The binder covers a mostly helical surface of a bacterial group 1 truncated hemoglobin, where aromatic side chains lie among serines and basic residues, with a few loop residues alongside. All structures and binding effects described here come from computation rather than experiment.

The target sequence: MAETSLYYKLGGQKAIKAVVEEFYRRMLEDELVNELFKGIDMNRLKAHQTAFLSYALGGPVEYDGRTLREGHKGLNITSEQYERMIRIMNDTLKTFNVSTDDRIKIESFLRSVKPFVVGH

The starting binder, a nanobody (VHH): QVQLVESGGGMVQPGGSLRLSCAASGFTLSSKVMSWVRRAPGKGPEWVSTIIPFSGVTSYADSVKGRFTISRDNAKNTLYLQMNSLKPEDTALYYCATGVSERNFEAEHWGQGTQVTVSS

This is the structural model for those sequences.
Amino acid sequence: MAETSLYYKLGGQKAIKAVVEEFYRRMLEDELVNELFKGIDMNRLKAHQTAFLSYALGGPVEYDGRTLREGHKGLNITSEQYERMIRIMNDTLKTFNVSTDDRIKIESFLRSVKPFVVGH
Amino acid sequence: QVQLVESGGGMVQPGGSLRLSCAASGFTLSSKVMSWVRRAPGKGPEWVSTIIPFSGVTSYADSVKGRFTISRDNAKNTLYLQMNSLKPEDTALYYCATGVSERNFEAEHWGQGTQVTVSS
Repeated sequence: MAETSLYYKLGGQKAIKAVVEEFYRRMLEDELVNELFKGIDMNRLKAHQTAFLSYALGGPVEYDGRTLREGHKGLNITSEQYERMIRIMNDTLKTFNVSTDDRIKIESFLRSVKPFVVGH
Repeated sequence: QVQLVESGGGMVQPGGSLRLSCAASGFTLSSKVMSWVRRAPGKGPEWVSTIIPFSGVTSYADSVKGRFTISRDNAKNTLYLQMNSLKPEDTALYYCATGVSERNFEAEHWGQGTQVTVSS
């Protein structure tokens, strides 16, 4: 029997979209990371990140292995900025009543994605 | 106190098979991007394969596609690499690691490696 993916446990695409909207709202307010988004089409970015997160959490979305790095559209994200983004995501998930256990899993995942996102 | 311990390496004839194991402790393996990396004599690290947590999606270097299969057993917290149709050029020290990419080998955690030798 297939285990219910974290995607469906969180509430599917609609829930993931809502998390992504709140995540980026907080990101745009954060002094360390908000400059990364200057001149960025935020609607396109949020749509892409909704698809990425949906895919990563086991949703019905196709994945090209090269998309992880390319999905950041030339952002030069530092290690410190990425760690801040992880904290913002954890706080966001908390407001969506995501359990501590599931937030730990998501944080662990995001930390292991770091080499795909942060520089050379 | 994270540990990754590889096993299952050895000597094998060309065309043979081996199954490598990587026992993880100190974290939930199924929540992280996990990779296999190899280092041939006199060469730098080469990414081999990656498995994404939750979704379970896999990716492979072109040199091993169709011959190698990455998998995990969540109950045993263990990562595997099934290697079929082995060639002399597959001779290398094989490491398991948390996520790495073809261009960034700065993983959170590395194992010690297990030697695979493909020779007549």

Numbering runs sequentially along each chain and follows no antibody scheme. At the start, the binder's CDR1 lies along the target helix carrying K105, S108, F109 and S112. CDR2 touches the same helix and reaches target Y55 and A56, while CDR3 sits by target P115, F116 and R69. Each candidate is compared with the parent sequence, meaning the best design up to that point.

## Candidate 1: E106->K

E106->K, in CDR3, is predicted to impair binding. The glutamate only grazes target P115, and the lysine variant cannot be placed reliably, so the contacts do not explain the result. Reversing the charge may be unfavorable near a surface with so many basic residues.

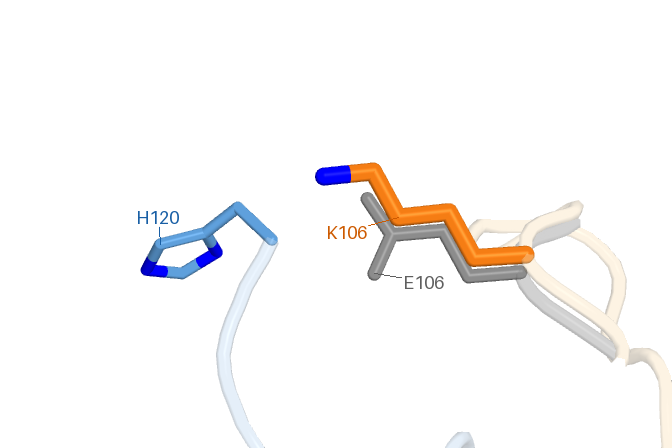
E106->K near target H120, with the variant laid onto the earlier design's pose, the old side chain in gray, the new in orange and the target in blue. Throughout, dashed lines are the polar contacts of just the one model drawn; a bond that most other predictions lack is treated as absent in the text.

## Candidate 2: F54->L

In CDR2, F54->L is expected to hurt. The phenylalanine rests against target L6, A56, L57, K105 and F109, a largely nonpolar setting. There is no dependable model of the leucine complex, but a smaller side chain without the flat ring plausibly fills this space less well.

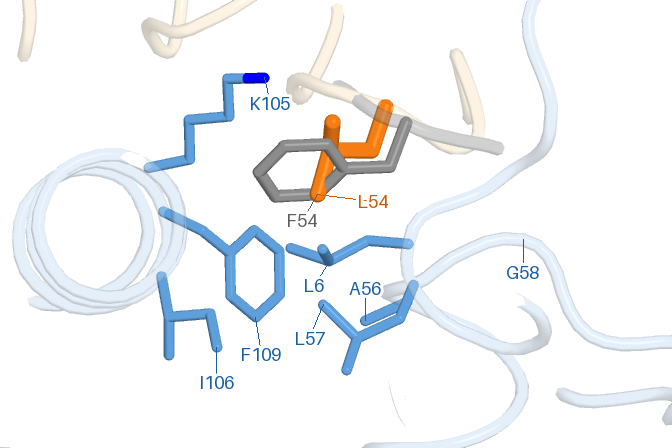
F54->L among target L6, A56, L57, K105 and F109.

## Candidate 3: K32->Y

The CDR1 change K32->Y is predicted to impair binding. The lysine lies against target S108 and S112 and hydrogen-bonds to the side chain and backbone of S108. Tyrosine may be unable to reproduce those bonds, though its placement is too uncertain to tell.

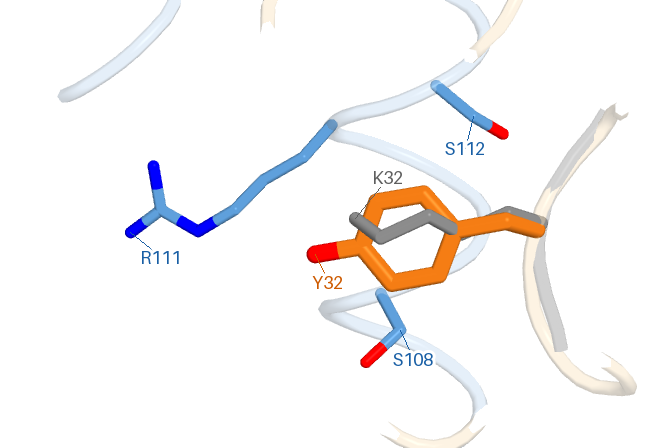
K32->Y beside target S108, R111 and S112.

## Candidate 4: S31->Y

S31->Y, also in CDR1, is predicted to improve binding. Both residues touch target K105 and make a main-chain hydrogen bond with the backbone of F109, but tyrosine trades the serine's hydrogen bond to target S108 for packing against it. The broader contact of a ring on the helix probably outweighs the lost bond. Y31 joins the parent sequence.

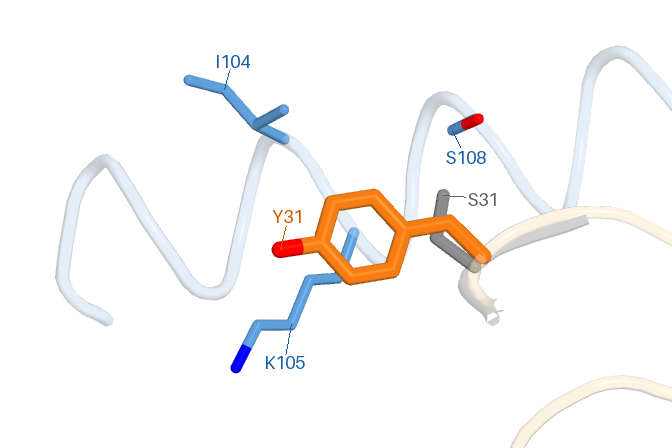
S31->Y with target I104, K105 and S108.

## Candidate 5: V57->P

The prediction for V57->P, in CDR2, is impaired binding. Proline keeps the valine's contact with target Y55 and adds target G65. Elsewhere, however, binder Y31 loses target S108, and binder F54 loses K105 and F109. Proline restricts the backbone, and these losses suggest that it alters how the binder sits.

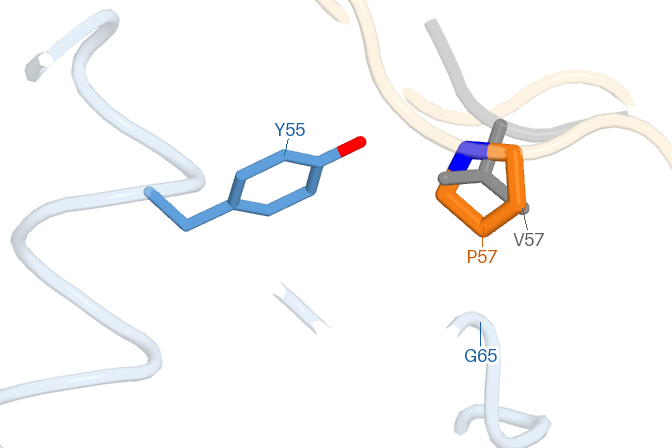
V57->P near target Y55 and G65, with the old binder laid onto the new pose.

## Candidate 6: N104->D

N104->D, in CDR3, is expected to hurt. The asparagine touches target P115 and hydrogen-bonds to the backbone of P115 and V118. Aspartate has nearly the same shape, but its side chain cannot donate a hydrogen bond to a carbonyl. That is a possible cause, with no trustworthy model of the variant to confirm it.

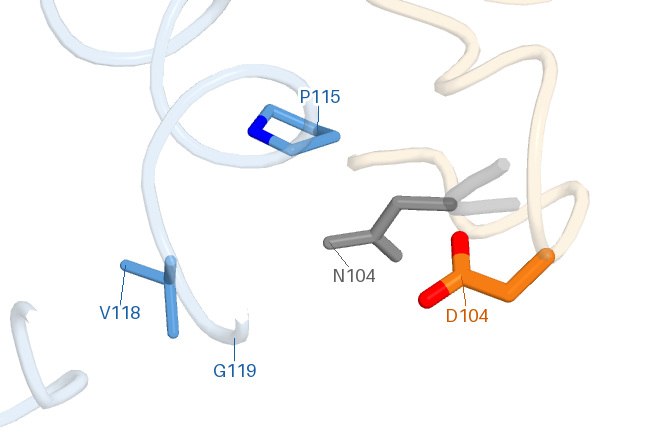
N104->D next to target P115, V118 and G119.

## Candidate 7: Y31->W

With Y31->W, predicted binding is essentially unchanged. Tryptophan preserves the CDR1 contacts with target K105 and S108 and the backbone bond with F109, and it also reaches target I104. Either ring seems to cover this patch adequately, so the parent sequence keeps tyrosine.

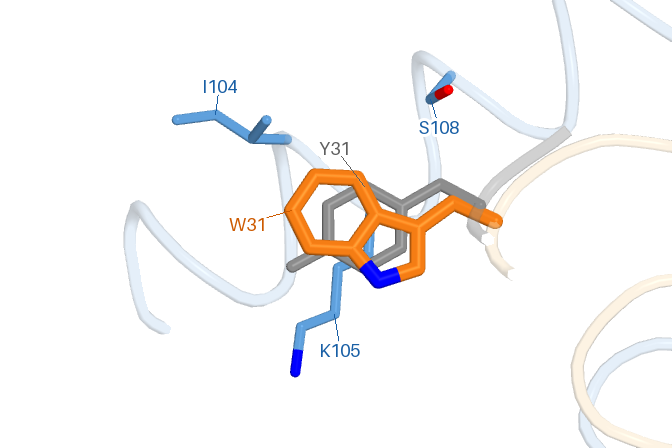
Y31->W against target I104, K105 and S108.

## Candidate 8: E108->Q

The CDR3 change E108->Q is predicted to impair binding severely. The binder's glutamate lies against target R111, and the glutamine variant yields no reliable arrangement. Since the side chains are similar in size, the lost negative charge is the likely cause, even though no salt bridge is modelled here.

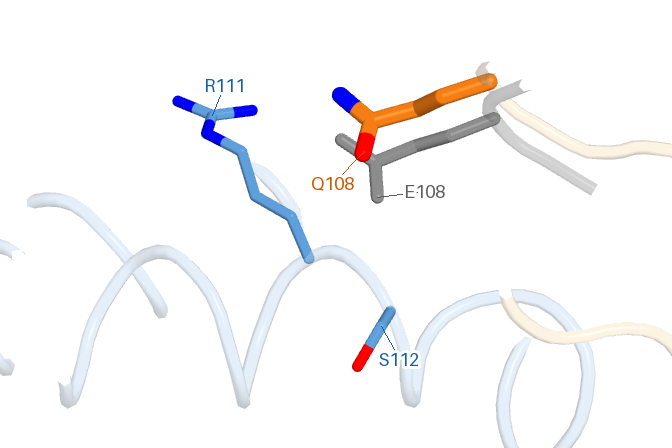
E108->Q alongside target R111 and S112.

## Candidate 9: I52->W

I52->W, in CDR2, is expected to help. Isoleucine scarcely reaches target L68, whereas tryptophan meets the target's F52, Y55 and F109. The large indole appears to fill an underused space among these aromatic residues. Binder E108 loses its contact with target R111, but the balance is favorable and W52 is carried forward.

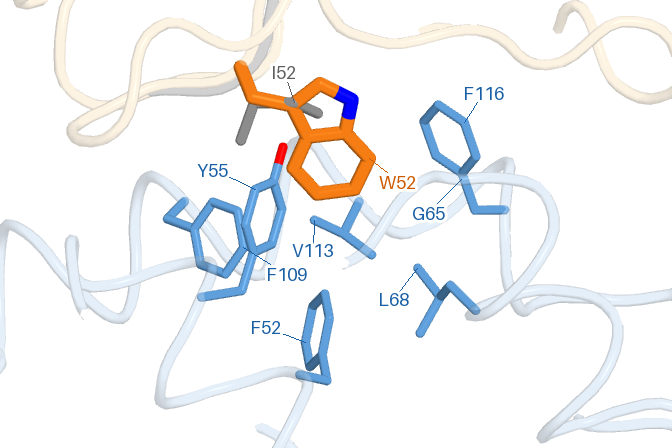
I52->W among target F52, Y55, L68 and F109.

## Candidate 10: N104->H

Binding is predicted to be impaired by N104->H. The asparagine, now touching target H120 as well as P115, bonds to the backbone of P115 and V118, while histidine merely brushes H120. Binder S101 also shifts from target F116 to P115, and binder E108 regains R111. The ring apparently fits this CDR3 site less well than the amide.

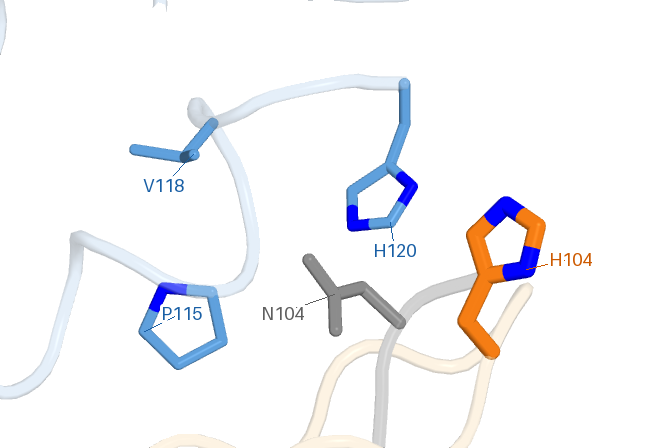
N104->H with target P115, V118 and H120.

## Candidate 11: W52->L

W52->L is expected to hurt badly. Leucine retains target Y55 but gives up the target's F52 and F109, and binder Y31 slips off target S108. The return of binder E108 to R111 does not compensate. Hydrophobicity alone seems insufficient at this CDR2 position without the reach of the indole.

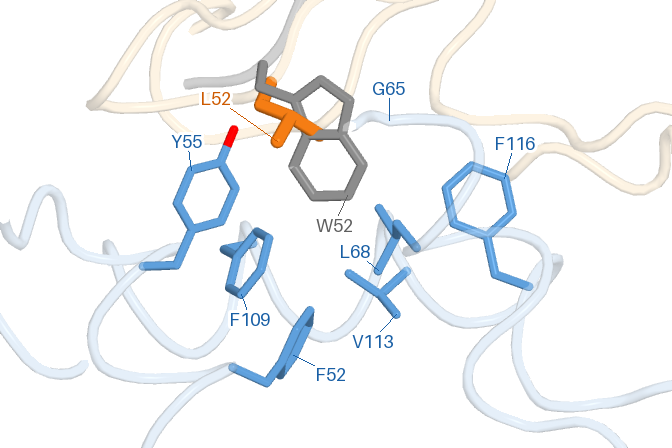
W52->L amid target F52, Y55 and F109.

## Candidate 12: K32->Y

Made again with Y31 and W52 in place, K32->Y is predicted to impair binding. Tyrosine still lies against target S108 and S112, and binder W52 gains target V113, but the lysine's hydrogen bonds to S108 are gone. This supports the idea that those polar contacts are what makes lysine useful here.

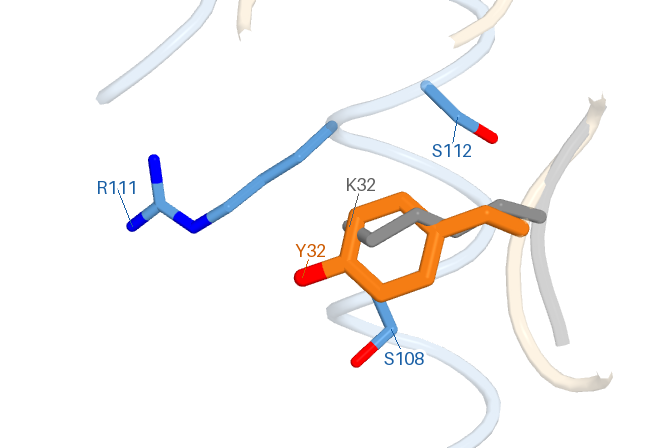
K32->Y facing target S108, R111 and S112.

## Candidate 13: N104->I

For N104->I, the prediction is greatly impaired binding. Isoleucine touches target H120 but loses the packing against P115 and the backbone bonds to P115 and V118. Binder K32 also stops packing against target S108, although binder E108 recovers R111. A branched, nonpolar side chain is probably a poor partner for this stretch of polar backbone.

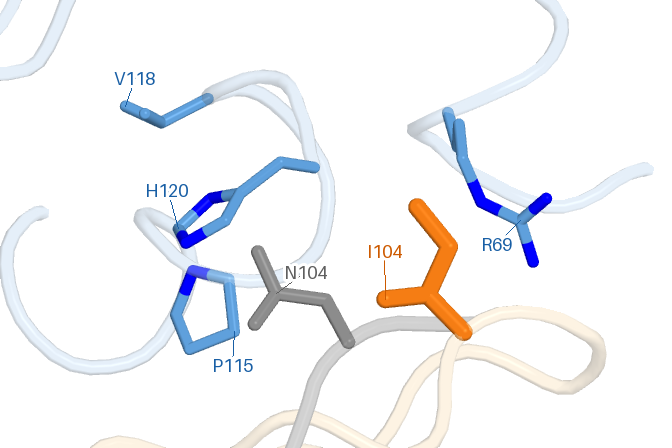
N104->I near target R69, P115, V118 and H120.

## Candidate 14: S101->L

S101->L, in CDR3, is expected to hurt considerably. In the parent sequence, the serine sits against target F116 and hydrogen-bonds to the backbone of P115. Leucine removes the hydroxyl and adds bulk. Either could be responsible, and the variant's position is too uncertain to separate them.

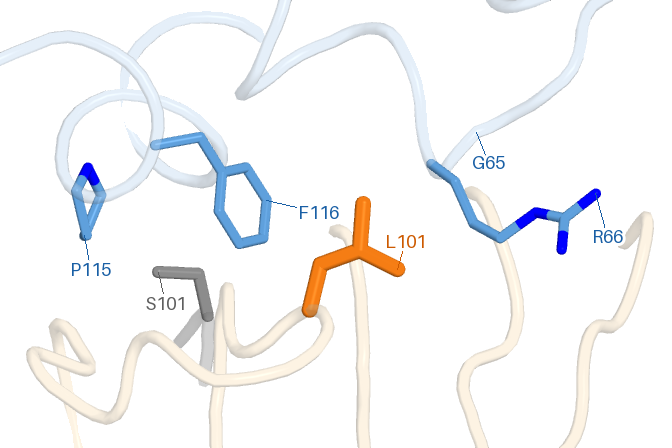
S101->L with target G65, R66, P115 and F116.

## Candidate 15: R103->D

Reversing a CDR3 charge with R103->D is predicted to improve binding. The arginine holds a positive charge close to target R69, and aspartate replaces that likely repulsion with a salt bridge. Binder E102 also gains a salt bridge with target R66, and binder W52 reaches target G65. These gains seem to outweigh the new proximity of the binder's framework K65 to the similarly charged R66. D103 enters the parent sequence.

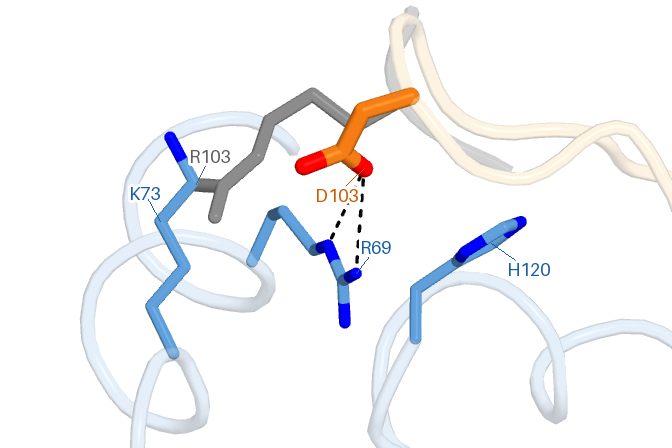
R103->D beside target R69, K73 and H120.

## Candidate 16: W52->I

W52->I restores the starting residue and is predicted to impair binding sharply. Tryptophan by now spans target F52, Y55, G65, F109 and F116, while isoleucine makes only glancing contact with L68. In CDR3, E102 loses its bridge to target R66 and N104 loses target H120, suggesting that the indole helps seat other loops too. Binder F54 and E108 regain target K105 and R111, respectively, and binder K65 moves clear of R66, without making up the loss.

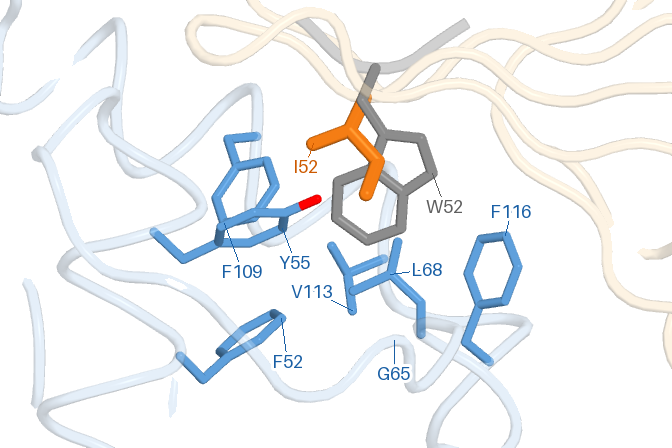
W52->I among target F52, Y55, G65, L68, F109 and F116.

## Candidate 17: P53->F

In CDR2, P53->F is expected to hurt a great deal. Phenylalanine keeps the proline's contact with target F109 and adds K105, and binder E108 returns to R111. Yet binder Y31, V33 and F54 lose their packing against target S108, S112 and F109, respectively. The larger ring, or the loss of proline's rigidity, may unsettle both CDR1 and CDR2.

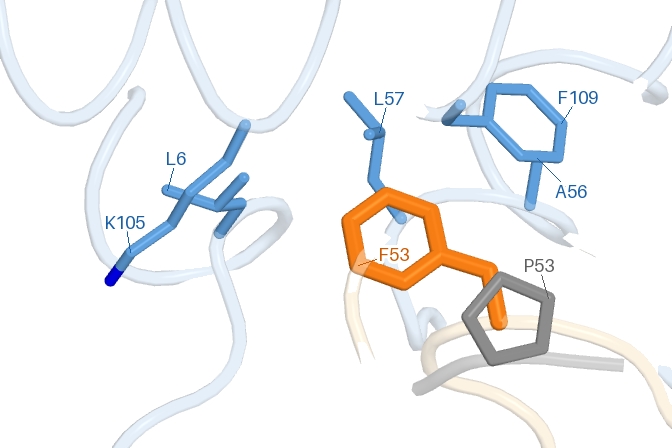
P53->F with target L6, A56, L57, K105 and F109.

## Candidate 18: V33->L

V33->L, in CDR1, is predicted to impair binding. Leucine keeps the valine's contacts with target F109, S112 and F116, including the backbone hydrogen bond to S112, and adds V113. Binder K65 moves away from target R66, but binder W52 loses target G65 and F116 while gaining A56. The longer side chain may nudge the tryptophan out of its preferred position.

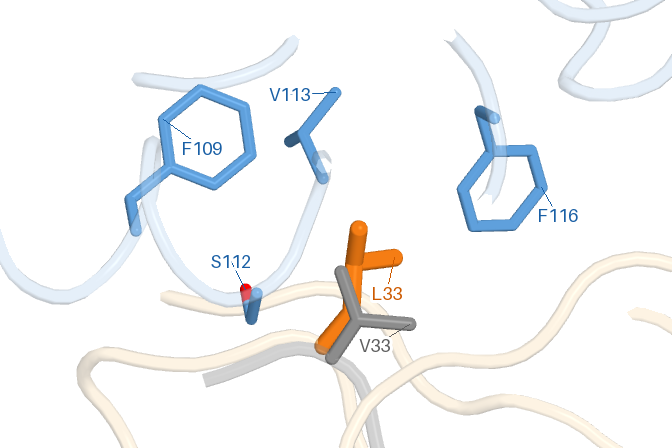
V33->L against target F109, S112, V113 and F116.

## The resulting design

The best design in the series is candidate 15, which carries S31->Y/I52->W/R103->D. Together these changes are predicted to improve binding greatly over the start.

Its sequence: QVQLVESGGGMVQPGGSLRLSCAASGFTLSYKVMSWVRRAPGKGPEWVSTIWPFSGVTSYADSVKGRFTISRDNAKNTLYLQMNSLKPEDTALYYCATGVSEDNFEAEHWGQGTQVTVSS

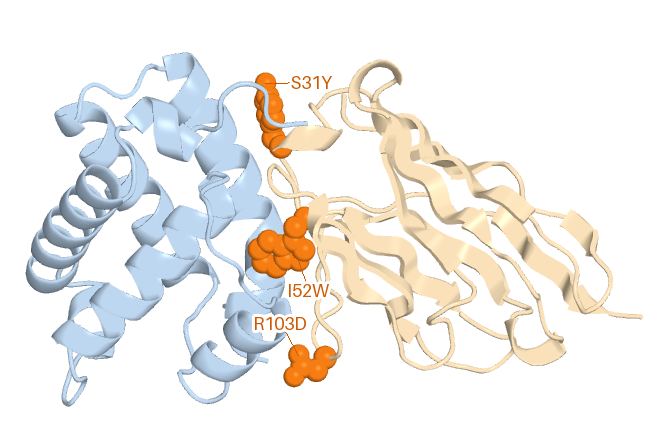
The whole final complex, with the target in pale blue, the binder in pale orange and the side chains from S31->Y/I52->W/R103->D as orange spheres.

## What this target wants

The predictions favor a large aromatic side chain at binder position 52, where tryptophan meets the target's F52, Y55, F109 and F116 and both leucine and isoleucine fall far short. Around it, they prefer the binder's compact V33 and P53, the ring of F54, and valine over proline at 57. Along the target helix bearing K105 and S108, tyrosine and tryptophan serve about equally at binder position 31, while position 32 does better with a hydrogen-bonding lysine than with tyrosine.

In CDR3, the predictions favor negative charge toward the target's arginines, with D103 paired to R69 and E102 to R66. They also favor keeping binder E106 and E108, although both are tested only before W52 is present. Near target P115, the small polar S101 and N104 are preferred to every replacement tried. The final model retains N104's packing without its earlier backbone bonds, so its size and shape may matter as well.

The changes to avoid, by these predictions, are those that remove CDR3's acidic residues, put nonpolar bulk at binder positions 101 or 104, or gain a local contact at the expense of neighboring residues' hold on the target's aromatic patch.